Researcher: The target is RNA 2',3'-cyclic phosphodiesterase from Bacillaceae, and the binder is a nanobody. Both are numbered sequentially along the chain.

Target sequence: MAQHPHYFIGLTVSEEARRDLHTMEQRYSQTLLFKKWVHPQDYHLTLAFLGGSSDSQIEKVKQEVREYVKDVPPFSLALKGVGTFGKKEEPRIFWAGVTDPKELHILQRQVVHACETLGFTFDNKPFRPHITLSRKWKGKGSYQKNVEELQVEKDLTSSSWKVTNCVLFRTHLDRTPKYEIMATFPFGNVEEE

Starting nanobody: QVQLVESGGGSVQAGGSLRLSCAASGSIEYFFYMGWYRQAPGKQRELVAAIYFYSNRNYADFVKGRFTISRDNAKNTVYLQMNSLKPEDTAVYYCKATDTEDDTDDEDDVYWGQGTQVTVSS

Here is the predicted structure of the unmutated complex.
Amino acid sequence: MAQHPHYFIGLTVSEEARRDLHTMEQRYSQTLLFKKWVHPQDYHLTLAFLGGSSDSQIEKVKQEVREYVKDVPPFSLALKGVGTFGKKEEPRIFWAGVTDPKELHILQRQVVHACETLGFTFDNKPFRPHITLSRKWKGKGSYQKNVEELQVEKDLTSSSWKVTNCVLFRTHLDRTPKYEIMATFPFGNVEEE
Amino acid sequence: QVQLVESGGGSVQAGGSLRLSCAASGSIEYFFYMGWYRQAPGKQRELVAAIYFYSNRNYADFVKGRFTISRDNAKNTVYLQMNSLKPEDTAVYYCKATDTEDDTDDEDDVYWGQGTQVTVSS
């Protein structure tokens, strides 16, 4: 597709949340027949997707994002339910939801603003926080009917975890897991760990 | 299986404008990306513009602000507004869509249109 690697700014998940998501995948992947399930080490929440970007652009992104997020207050997230994007009978994305604190939206706006100063452009599409689990329904019959029989949606929860930074990811299409953390951007007065 | 049909190509004088449309047979909102490529005779197909699920847009350097990609999810259509056209923009323009970021390994995750000719006269 692009001549340059893809990059995005996003959040990692806690190890507990990663295990909970992976357990869900293992329980349901043989009955909720999606074409691709996300590798457990690749679970993430995207804040801003940058697409193909040059090395020089990415160095500027690192500088601007670090400055724009440094005063965002740390906040807590937890897994909260599941959902889909696309037609309910044939969804293209199956995702895990998260709790929705105001600080998450503040962070996303700051990340987008930082990138916009560097010439990246974004639609006014609303930010819909989610962690993609799988893509492209391939099952026989309706996704909606299958998920009702399994009673999946209402039980996903996790312990909360504290979000103290966001990260820059690079995509490696030639491996699995495919996302590499290129930089970490701490919030507020929280020391890096 | 998704079909993509381009339209809006044609002949125009240098400095003119054209608007290309790519109508999809199904919902486009949740594709990983949709984009426009072009191929001039004797050249390799090259990216012109892309719009992603996450709403960001990318443009090739040669676009230099002259083209704008957009989408209308209700109409399942992606557009390329082409202004200040130059003879160098003469090419067949193709619409591409992908279901996933990994578009190299699986033909049923990548969809191409048949192309529409754009000819720019000096």
């Amino acid at each position: 597709m692009a001549q340059h690697p893809h990059y995005f700014i996003g959040l990692t998940v806690s190890e507990e949340a990663r295990r909970d998501l992976h357990t869900m995948e293992q329980r349901y992947s043989q009955t909720l027949l999606f074409k691709k399930w996300v590798h457990p080490q690749d679970y993430h929440l995207t804040l801003a997707f940058l697409g193909g970007s040059s090395d020089s652009q990415i160095e500027k992104v690192k500088q601007e994002v670090r400055e724009y997020v440094k005063d965002v207050p740390p906040f807590s997230l937890a897994l909260k339910g599941v959902g889909t994007f696309g037609k309910k009978e044939e969804p293209r994305i199956f995702w895990a939801g998260v709790t929705d604190p105001k600080e998450l939206h503040i962070l996303q706006r700051q990340v987008v603003h930082a990138c916009e100063t560097l010439g990246f452009t974004f639609d006014n599409k609303p930010f819909r926080p989610h962690i993609t689990l799988s893509r492209k329904w391939k099952g026989k019959g309706s996704y909606q009917k299958n998920v009702e029989e399994l009673q999946v949606e209402k039980d996903l929860t996790s312990s909360s975890w504290k979000v103290t930074n966001c990260v820059l990811f690079r995509t490696h299409l030639d491996r699995t897991p495919k996302y590499e953390i290129m930089a970490t951007f701490p919030f507020g007065n929280v020391e890096e760990e | 299986q998704v079909q993509l049909v381009e339209s809006g190509g044609g002949s125009v004088q240098a400095g003119g404008s054209l608007r290309l449309s790519c109508a999809a047979s199904g919902s486009i909102e949740y594709f990983f990306y949709m984009g426009w490529y072009r191929q001039a005779p004797g050249k390799q197909r090259e990216l012109v513009a892309a719009i992603y699920f996450y709403s960001n847009r990318n443009y090739a350097d040669f676009v230099k602000g002259r083209f704008t990609i957009s989408r209308d999810n209700a109409k399942n259509t992606v557009y390329l507004q082409m202004n200040s056209l130059k003879p160098e923009d003469t090419a067949v323009y193709y619409c591409k869509a992908t279901d996933t970021e990994d578009d190299t390994d699986d033909e049923d995750d990548v969809y191409w249109g048949q192309g529409t000719q754009v000819t720019v006269s000096s």

Every structure here is modelled, and whether a substitution helps, hurts or leaves binding unchanged is likewise a computed judgement, not a measurement.

The first round makes four substitutions: serine 27 to aspartate, phenylalanine 32 to leucine and tyrosine 33 to histidine in CDR1, and phenylalanine 53 to leucine in CDR2. What do the old residues do?

Modeller: Ser27 just reaches the target's Arg92, Phe32 lies against His6 and Phe49, and Tyr33 rests on Met1. Phe53 covers Phe85 and Ile93, and its backbone hydrogen-bonds to Lys125. The predicted effect of the set is strongly negative, and the model can't place the new binder reliably, so there are no new contacts to read. One likely factor is that leucine has no aromatic ring to offer at 32 and 53. The starting design stays the best design so far.

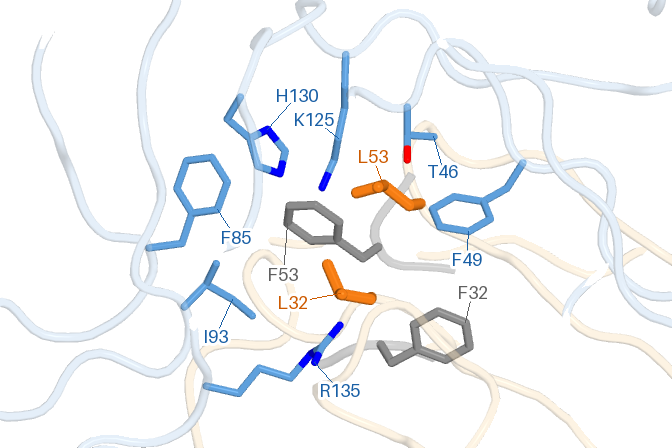
Phenylalanine 53 to leucine and phenylalanine 32 to leucine, with old side chains in gray, new ones in orange and target residues, including Phe49, Phe85 and Ile93, in blue. These views use one predicted model apiece and draw its polar contacts as dashes; the text follows the consensus of the predictions, so the two can differ.

Researcher: Next is a single substitution in CDR2, serine 55 to glycine. Ser55 touches the target's Asp123 and pairs with it backbone to backbone.

Modeller: Computed binding goes up, and Gly55 is carried forward. The backbone pairing with Asp123 survives. Elsewhere, the binder's Asp106 gains contact with Lys35, while Phe32 leaves His6, Leu47 leaves Met1 and Arg57 gives up its salt bridge with Asp123. The side chain at 55 seems dispensable, perhaps because the backbone does the work there.

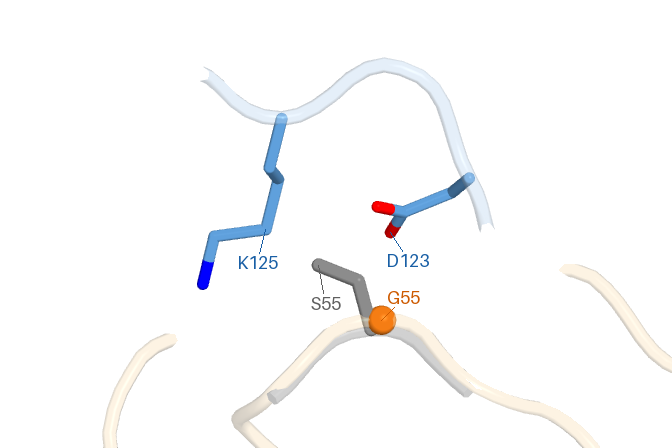
Serine 55 to glycine, near target residues Asp123 and Lys125.

Researcher: The third round combines serine 27 to glycine, tyrosine 30 to arginine, tyrosine 54 to leucine and, in CDR3, aspartate 102 to phenylalanine. What is at stake?

Modeller: Ser27 has a backbone hydrogen bond to Arg92. Tyr30 covers Phe85, Gly86 and Arg92, Tyr54 sits on Thr46 and Phe49, and Asp102 touches Leu173. The combination comes out far behind in the prediction, without a dependable binding pose. Arginine 30 probably doesn't help, since it brings positive charge towards the target's own Arg92, but the four can't be separated. None is kept.

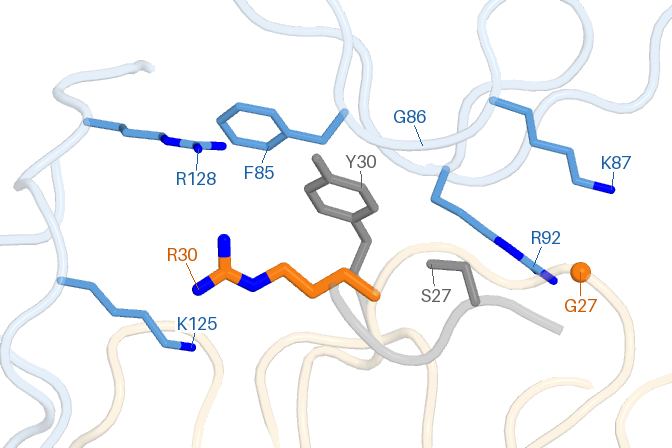
Tyrosine 30 to arginine and serine 27 to glycine, near target residues Phe85, Gly86, Lys87 and Arg92.

Researcher: Now tyrosine 52 to arginine in CDR2, with aspartate 106 to glutamate and tyrosine 111 to threonine in CDR3. Tyr52 looks busy.

Modeller: It is: it hydrogen-bonds to His6 and lies over His6, Phe49 and Gly51. Asp106 forms a salt bridge with Lys35, and Tyr111 only grazes Lys136. Again the prediction falls far below the best design so far, and the pose is too uncertain to interpret. Losing the aromatic ring beside Phe49 is a plausible contributor. The design is unchanged.

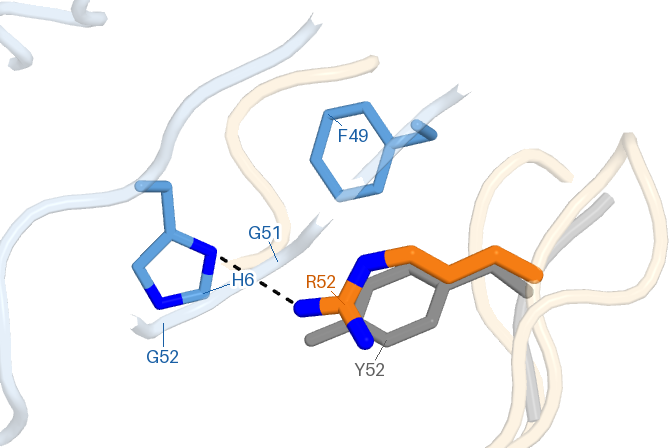
Tyrosine 52 to arginine, near target residues His6, Phe49, Gly51 and Gly52.

Researcher: What about tyrosine 30 to tryptophan, phenylalanine 32 to alanine, aspartate 105 to asparagine and tyrosine 111 to threonine together? Tyr30 still covers Phe85, Gly86 and Arg92, Phe32 now touches only Phe49, and Tyr111 grazes Lys136.

Modeller: Asp105 matters too, through a salt bridge with the target's Lys36. Computed binding goes down sharply, and no trustworthy arrangement emerges. Asparagine is uncharged and can't keep that salt bridge, which may be part of the loss. All four are dropped.

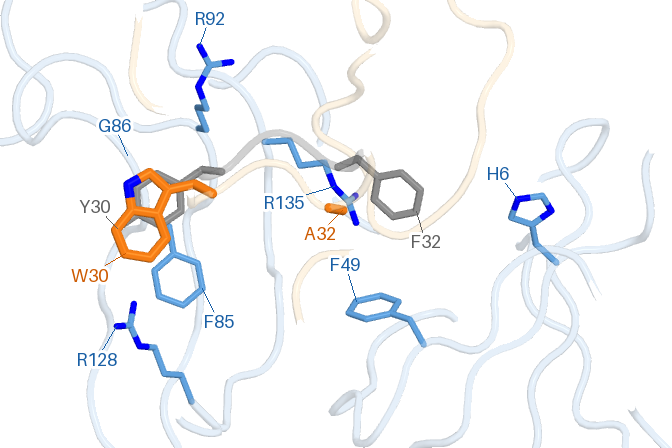
Tyrosine 30 to tryptophan and phenylalanine 32 to alanine, near target residues His6, Phe49, Phe85 and Arg92.

Researcher: This round has phenylalanine 31 to glutamate, phenylalanine 53 to glutamate, and asparagines 56 and 58 both to glutamine.

Modeller: Phe31 rests on Arg92. Phe53 covers Phe85, Ile93 and His130 and keeps its backbone bond to Lys125. The side chains of Asn56 and Asn58 hydrogen-bond to the target's backbone, at Phe49 for the first and at Leu50 and Gly52 for the second. The predicted effect is heavily negative, with the binder's placement unresolved. A charged glutamate 53 probably suits greasy Phe85 and Ile93 badly. Nothing carries forward.

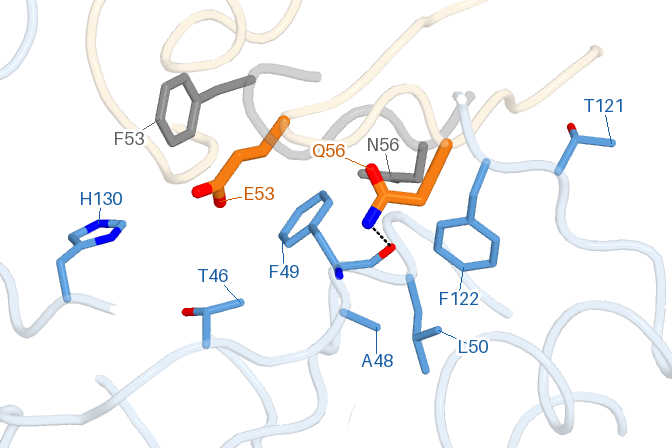
Asparagine 56 to glutamine and phenylalanine 53 to glutamate, near target residues Phe49, Leu50, Phe122 and His130.

Researcher: Tyrosine 54 to glutamate, alone. Tyr54 lies on Thr46 and Phe49.

Modeller: This one comes out behind in the prediction, though not drastically. Glu54 still touches Thr46 and Phe49, and Phe32 regains His6, but Phe53 leaves His130 and Asp106 loses its contact with Lys35. Those shifts are small and don't clearly explain the drop. Tyr54 stays.

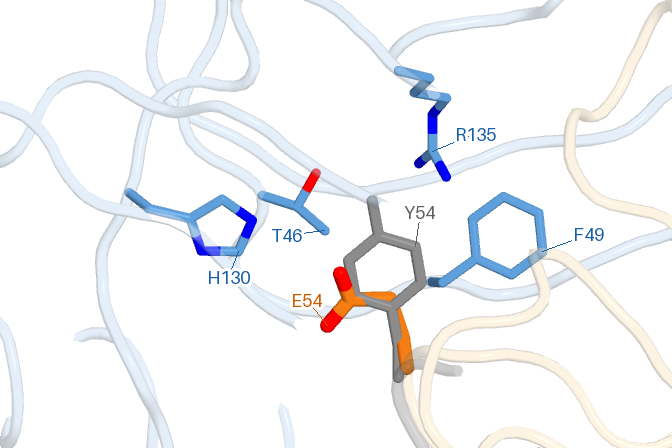
Tyrosine 54 to glutamate, near target residues Thr46, Phe49, His130 and Arg135.

Researcher: Another single substitution: phenylalanine 31 to aspartate. Phe31 sits against Arg92, so does an acid fit?

Modeller: It finds partners, yet computed binding goes down. The binder shifts, and Asp31 forms salt bridges with Lys125 and Arg128. Meanwhile Phe32 moves from Phe49 to Arg92, Phe53 leaves Ile93, and Glu29 loses its salt bridge with Arg128. The new charge pairs probably don't repay the lost greasy contacts. Phe31 remains.

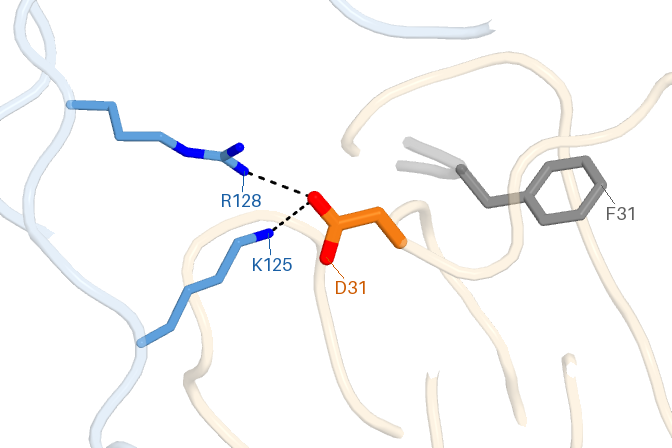
Phenylalanine 31 to aspartate, near target residues Lys125 and Arg128, with the old binder laid onto the new pose.

Researcher: Now tyrosine 30 to glycine, tyrosine 54 to glutamate and asparagine 58 to glutamate. That removes Tyr30's cover over Phe85, Gly86 and Arg92, and Asn58's hydrogen bonds to the backbone of Leu50 and Gly52.

Modeller: Even so, the trio comes out ahead in the prediction and becomes the best design so far. Gly30 only brushes Arg92, Ile93 and Arg135, Glu54 holds Thr46 and Phe49, and Glu58 just reaches Gly52. The gain shows at the neighbouring Glu29, which now touches Phe85 and hydrogen-bonds to Gly86 and Arg92. Perhaps the small glycine leaves it room. Glutamate 54 alone scored lower earlier, so the benefit depends on its companions.

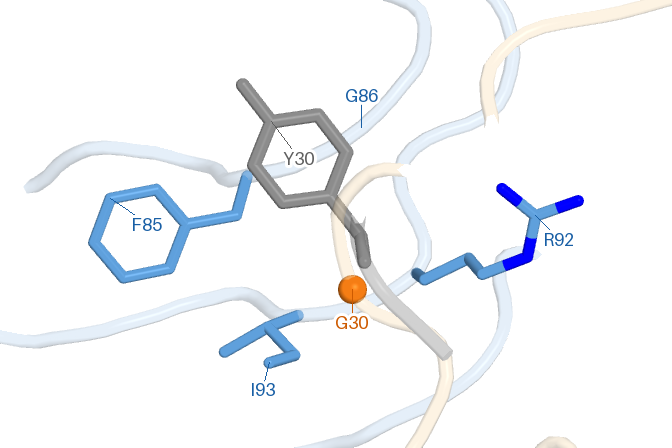
Tyrosine 30 to glycine, near target residues Phe85, Gly86, Arg92 and Ile93.

Researcher: On that background, tyrosine 52 to arginine returns, with arginine 57 to lysine, aspartate 103 to arginine and aspartate 106 to glutamate.

Modeller: Tyr52 now touches Phe49, Arg57 pairs backbone to backbone with Thr121, Asp103 has no steady contact, and Asp106 holds Lys35. The prediction is far worse, this time with a readable pose. Arg52 stays on Phe49, and Lys57 keeps its pairing and adds contacts with Thr121, Phe122 and Asp123. However, Glu106 loses Lys35, and Glu101 loses its hydrogen bonds to His6 and Thr171. Fewer polar links from CDR3 may account for some of the fall. The set is discarded.

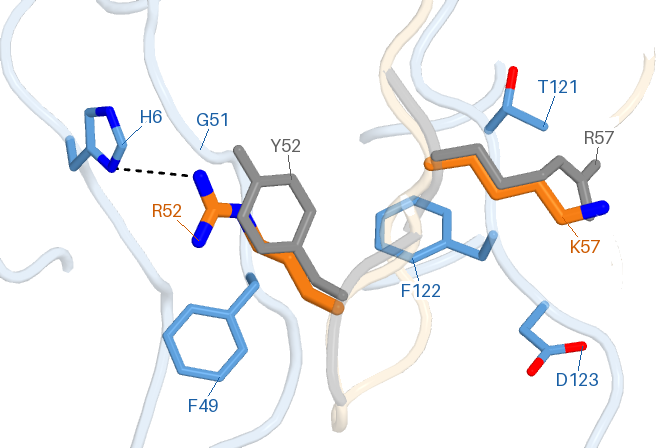
Arginine 57 to lysine and tyrosine 52 to arginine, near target residues Phe49, Thr121, Phe122 and Asp123.

Researcher: Phenylalanine 31 to leucine, alone. Does Phe31 still rest on Arg92?

Modeller: It does, and so does Leu31, but the predicted effect is negative. Asp102 even gains a salt bridge with Lys36. The contacts leave the drop unexplained, though leucine's smaller, non-aromatic side chain may matter. Phe31 is retained.

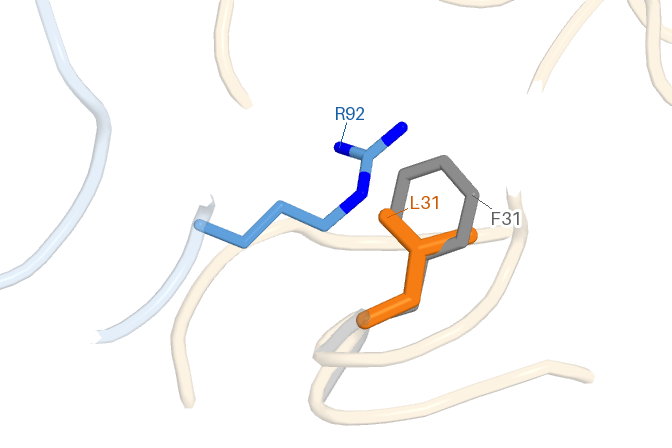
Phenylalanine 31 to leucine, near target residue Arg92.

Researcher: Then a reversal: glutamate 54 to tyrosine, where Glu54 touches Thr46 and Phe49.

Modeller: Computed binding is about level. Tyr54 touches the same two residues, so with Gly30 and Glu58 present, either side chain seems to serve. Glu54 stays in the best design so far.

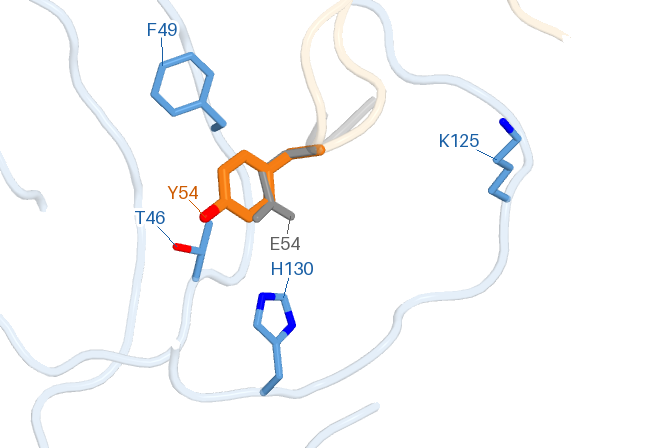
Glutamate 54 to tyrosine, near target residues Thr46, Phe49, Lys125 and His130.

Researcher: Tyrosine 52 to valine, glycine 55 to arginine, threonine 104 to alanine and tyrosine 111 to leucine come next. Tyr52 is on Phe49, Gly55 pairs with the backbone of Asp123, Thr104 is idle and Tyr111 grazes Lys136.

Modeller: The set lands far behind, and the model loses confidence in where the binder sits. Valine can't replace the aromatic surface of Tyr52, which is one possible reason among several. No substitution is kept.

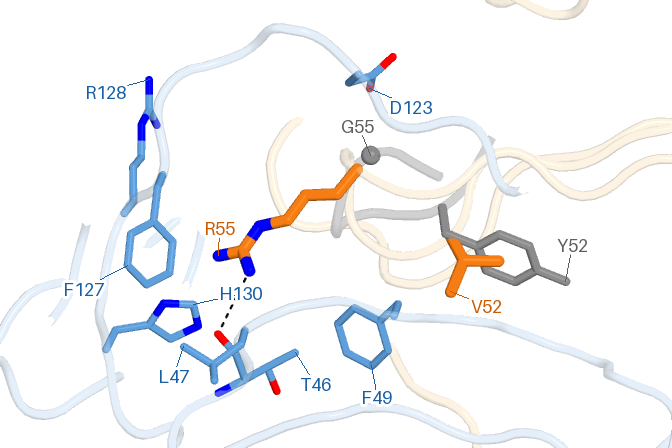
Glycine 55 to arginine and tyrosine 52 to valine, near target residues Phe49, Asp123, Arg128 and His130.

Researcher: How about serine 27 to arginine, glycine 30 to tyrosine, glycine 55 to threonine and aspartate 103 to valine?

Modeller: Ser27 offers its backbone bond to Arg92, Gly30 brushes Arg92, Ile93 and Arg135, Gly55 pairs with Asp123, and Asp103 is unengaged. The predicted effect is severely negative, again without a pose worth reading. Threonine is bulkier than glycine at 55, which may be unwelcome so close to Asp123. The design stands.

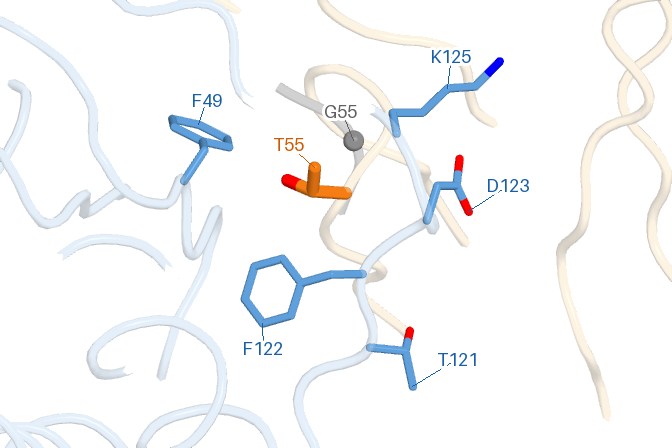
Glycine 55 to threonine, near target residues Phe49, Thr121, Asp123 and Lys125.

Researcher: This round retries phenylalanine 31 to leucine, now with methionine 34 to leucine, asparagine 56 to glycine and arginine 57 to isoleucine.

Modeller: Phe31 is on Arg92, Met34 touches nothing, Asn56 bonds to the backbone of Phe49 and lies on Phe49 and Phe122, and Arg57 pairs with Thr121. Together they come out ahead, and all four are carried forward. Leu31 holds Arg92, Gly56 makes only light contact, and Ile57 keeps the pairing while covering Thr121, Phe122 and Asp123. Greasy isoleucine beside Phe122 is a reasonable explanation. Leucine 31 alone scored lower, so it can't be credited by itself.

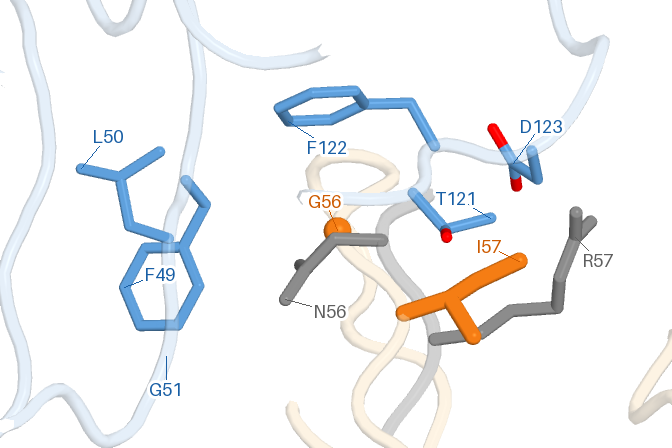
Arginine 57 to isoleucine and asparagine 56 to glycine, near target residues Phe49, Thr121, Phe122 and Asp123.

Researcher: Next, tyrosine 33 to serine, threonine 100 to isoleucine, glutamate 107 to proline and valine 110 to asparagine. Do any of these touch the target?

Modeller: Only Thr100, which lightly meets Arg135. Computed binding goes up again, and the four join the best design so far. Ile100 now lies along Lys35, Arg135 and Lys136, while the other three remain without contact. Glu58 gains a hydrogen bond to the backbone of Gly52, though Glu101 lets go of Thr171. Isoleucine's larger side chain plausibly helps, but no round isolates it.

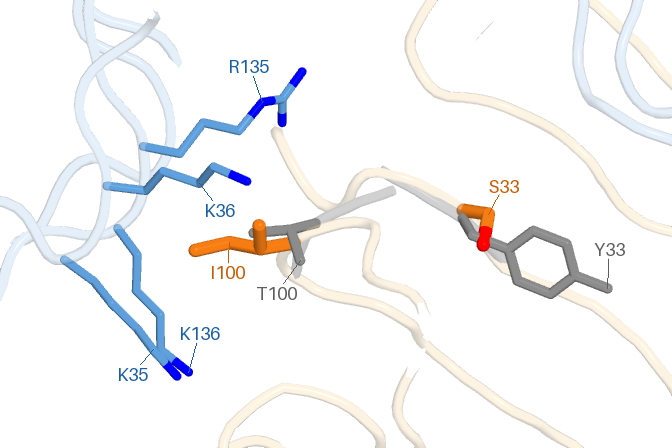
Threonine 100 to isoleucine and tyrosine 33 to serine, near target residues Lys35, Lys36, Arg135 and Lys136.

Researcher: Serine 27 to tyrosine, glycine 30 to alanine, leucine 31 to arginine and aspartate 103 to proline. Ser27 touches Lys87 and bonds through its backbone to Arg92, Gly30 brushes Arg92, Leu31 lies on it, and Asp103 meets Leu173.

Modeller: The prediction drops a long way, and the binder shifts. Arg31 ends up near Phe85 and Arg128, Tyr27 keeps only Lys87, Ala30 grazes Lys125, and Pro103 moves to His6 and Phe49. Glu29 loses its links to Arg92 and Arg128. Arginine 31 beside Arg128 sets like charges together, a probable handicap. All four are rejected.

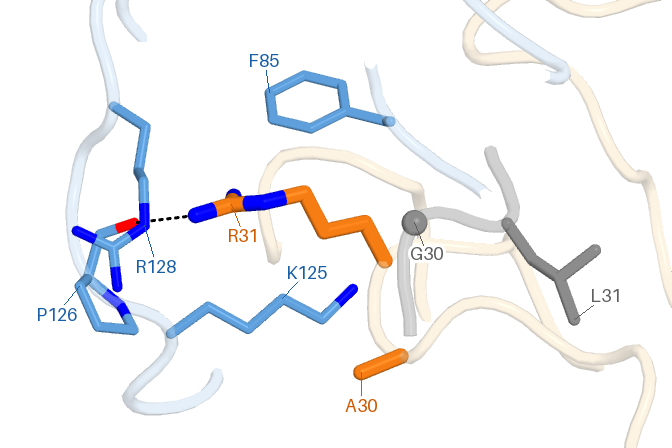
Leucine 31 to arginine and glycine 30 to alanine, near target residues Phe85, Lys125 and Arg128, with the old binder laid onto the new pose.

Researcher: And glutamate 29 to aspartate, serine 33 to alanine, glycine 56 to leucine and isoleucine 57 to lysine? Glu29 binds Gly86, Arg92 and Arg128, Ser33 is idle, Gly56 touches lightly, and Ile57 covers Thr121, Phe122 and Asp123.

Modeller: There is next to no difference in the prediction. Asp29 keeps only the salt bridge with Arg128, Leu56 gains Phe49, Leu50, Phe120 and Phe122, and Lys57 keeps Thr121 and Asp123. Tyr52, however, loses His6 and Gly51. Gains and losses may simply offset. The substitutions aren't adopted.

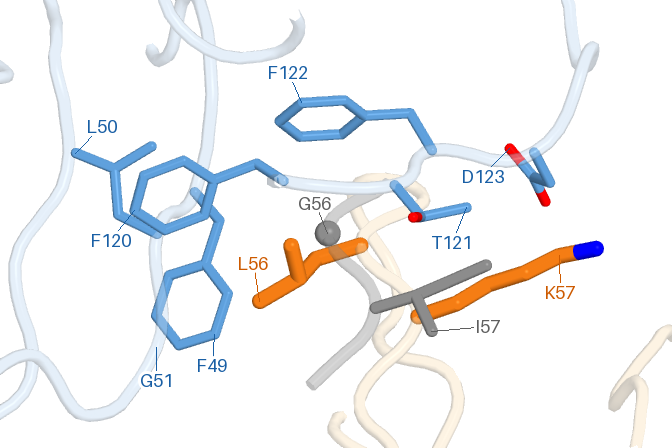
Glycine 56 to leucine and isoleucine 57 to lysine, near target residues Phe49, Phe120, Phe122 and Asp123.

Researcher: So which design finishes on top?

Modeller: The one carrying isoleucine 100 and its three companions, on top of every earlier substitution that was kept. It is predicted to be far better than the start.

Final nanobody: QVQLVESGGGSVQAGGSLRLSCAASGSIEGLFSLGWYRQAPGKQRELVAAIYFEGGIEYADFVKGRFTISRDNAKNTVYLQMNSLKPEDTAVYYCKATDIEDDTDDPDDNYWGQGTQVTVSS

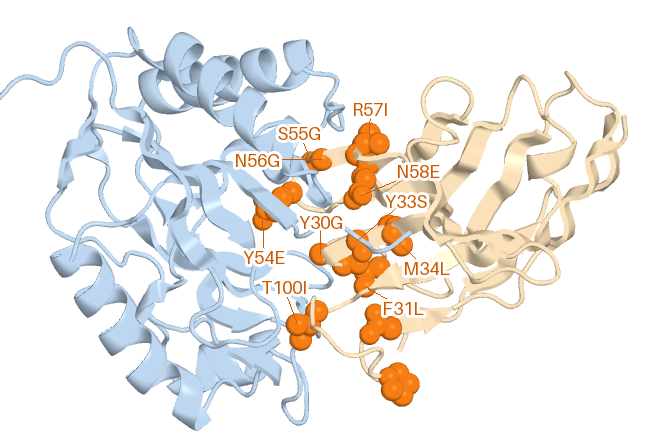
The whole final complex, with the target in pale blue, the binder in pale orange and the side chains that differ from the start as orange spheres.

Researcher: What does this target want from a binder?

Modeller: The predictions favor aromatic residues at 32, 52 and 53, set against His6, Phe49, Phe85 and Ile93. Every replacement tried there sits in a losing set, though never alone. Position 55 favors glycine: that substitution wins by itself, and arginine and threonine both appear in failures. Position 57 accepts isoleucine over Thr121 and Phe122, and perhaps lysine. Position 54 takes glutamate or tyrosine equally well in the later background.

CDR3 should stay acidic. Asp99, Asp106, Asp108 and Asp109 meet a basic patch of Lys35, Arg92, Lys136 and Lys138, and Glu101 bonds to His6. Isoleucine 100 adds greasy contact beside them. In CDR1, Glu29 reaches Arg92 and Arg128, with glycine next to it at 30.

What to avoid, as far as mixed sets can show, is added positive charge facing Arg92 and Arg128: arginine at 27, 30 or 31 appears only in losing rounds. An acid isn't automatically the cure, since aspartate 31 gains salt bridges and still falls behind.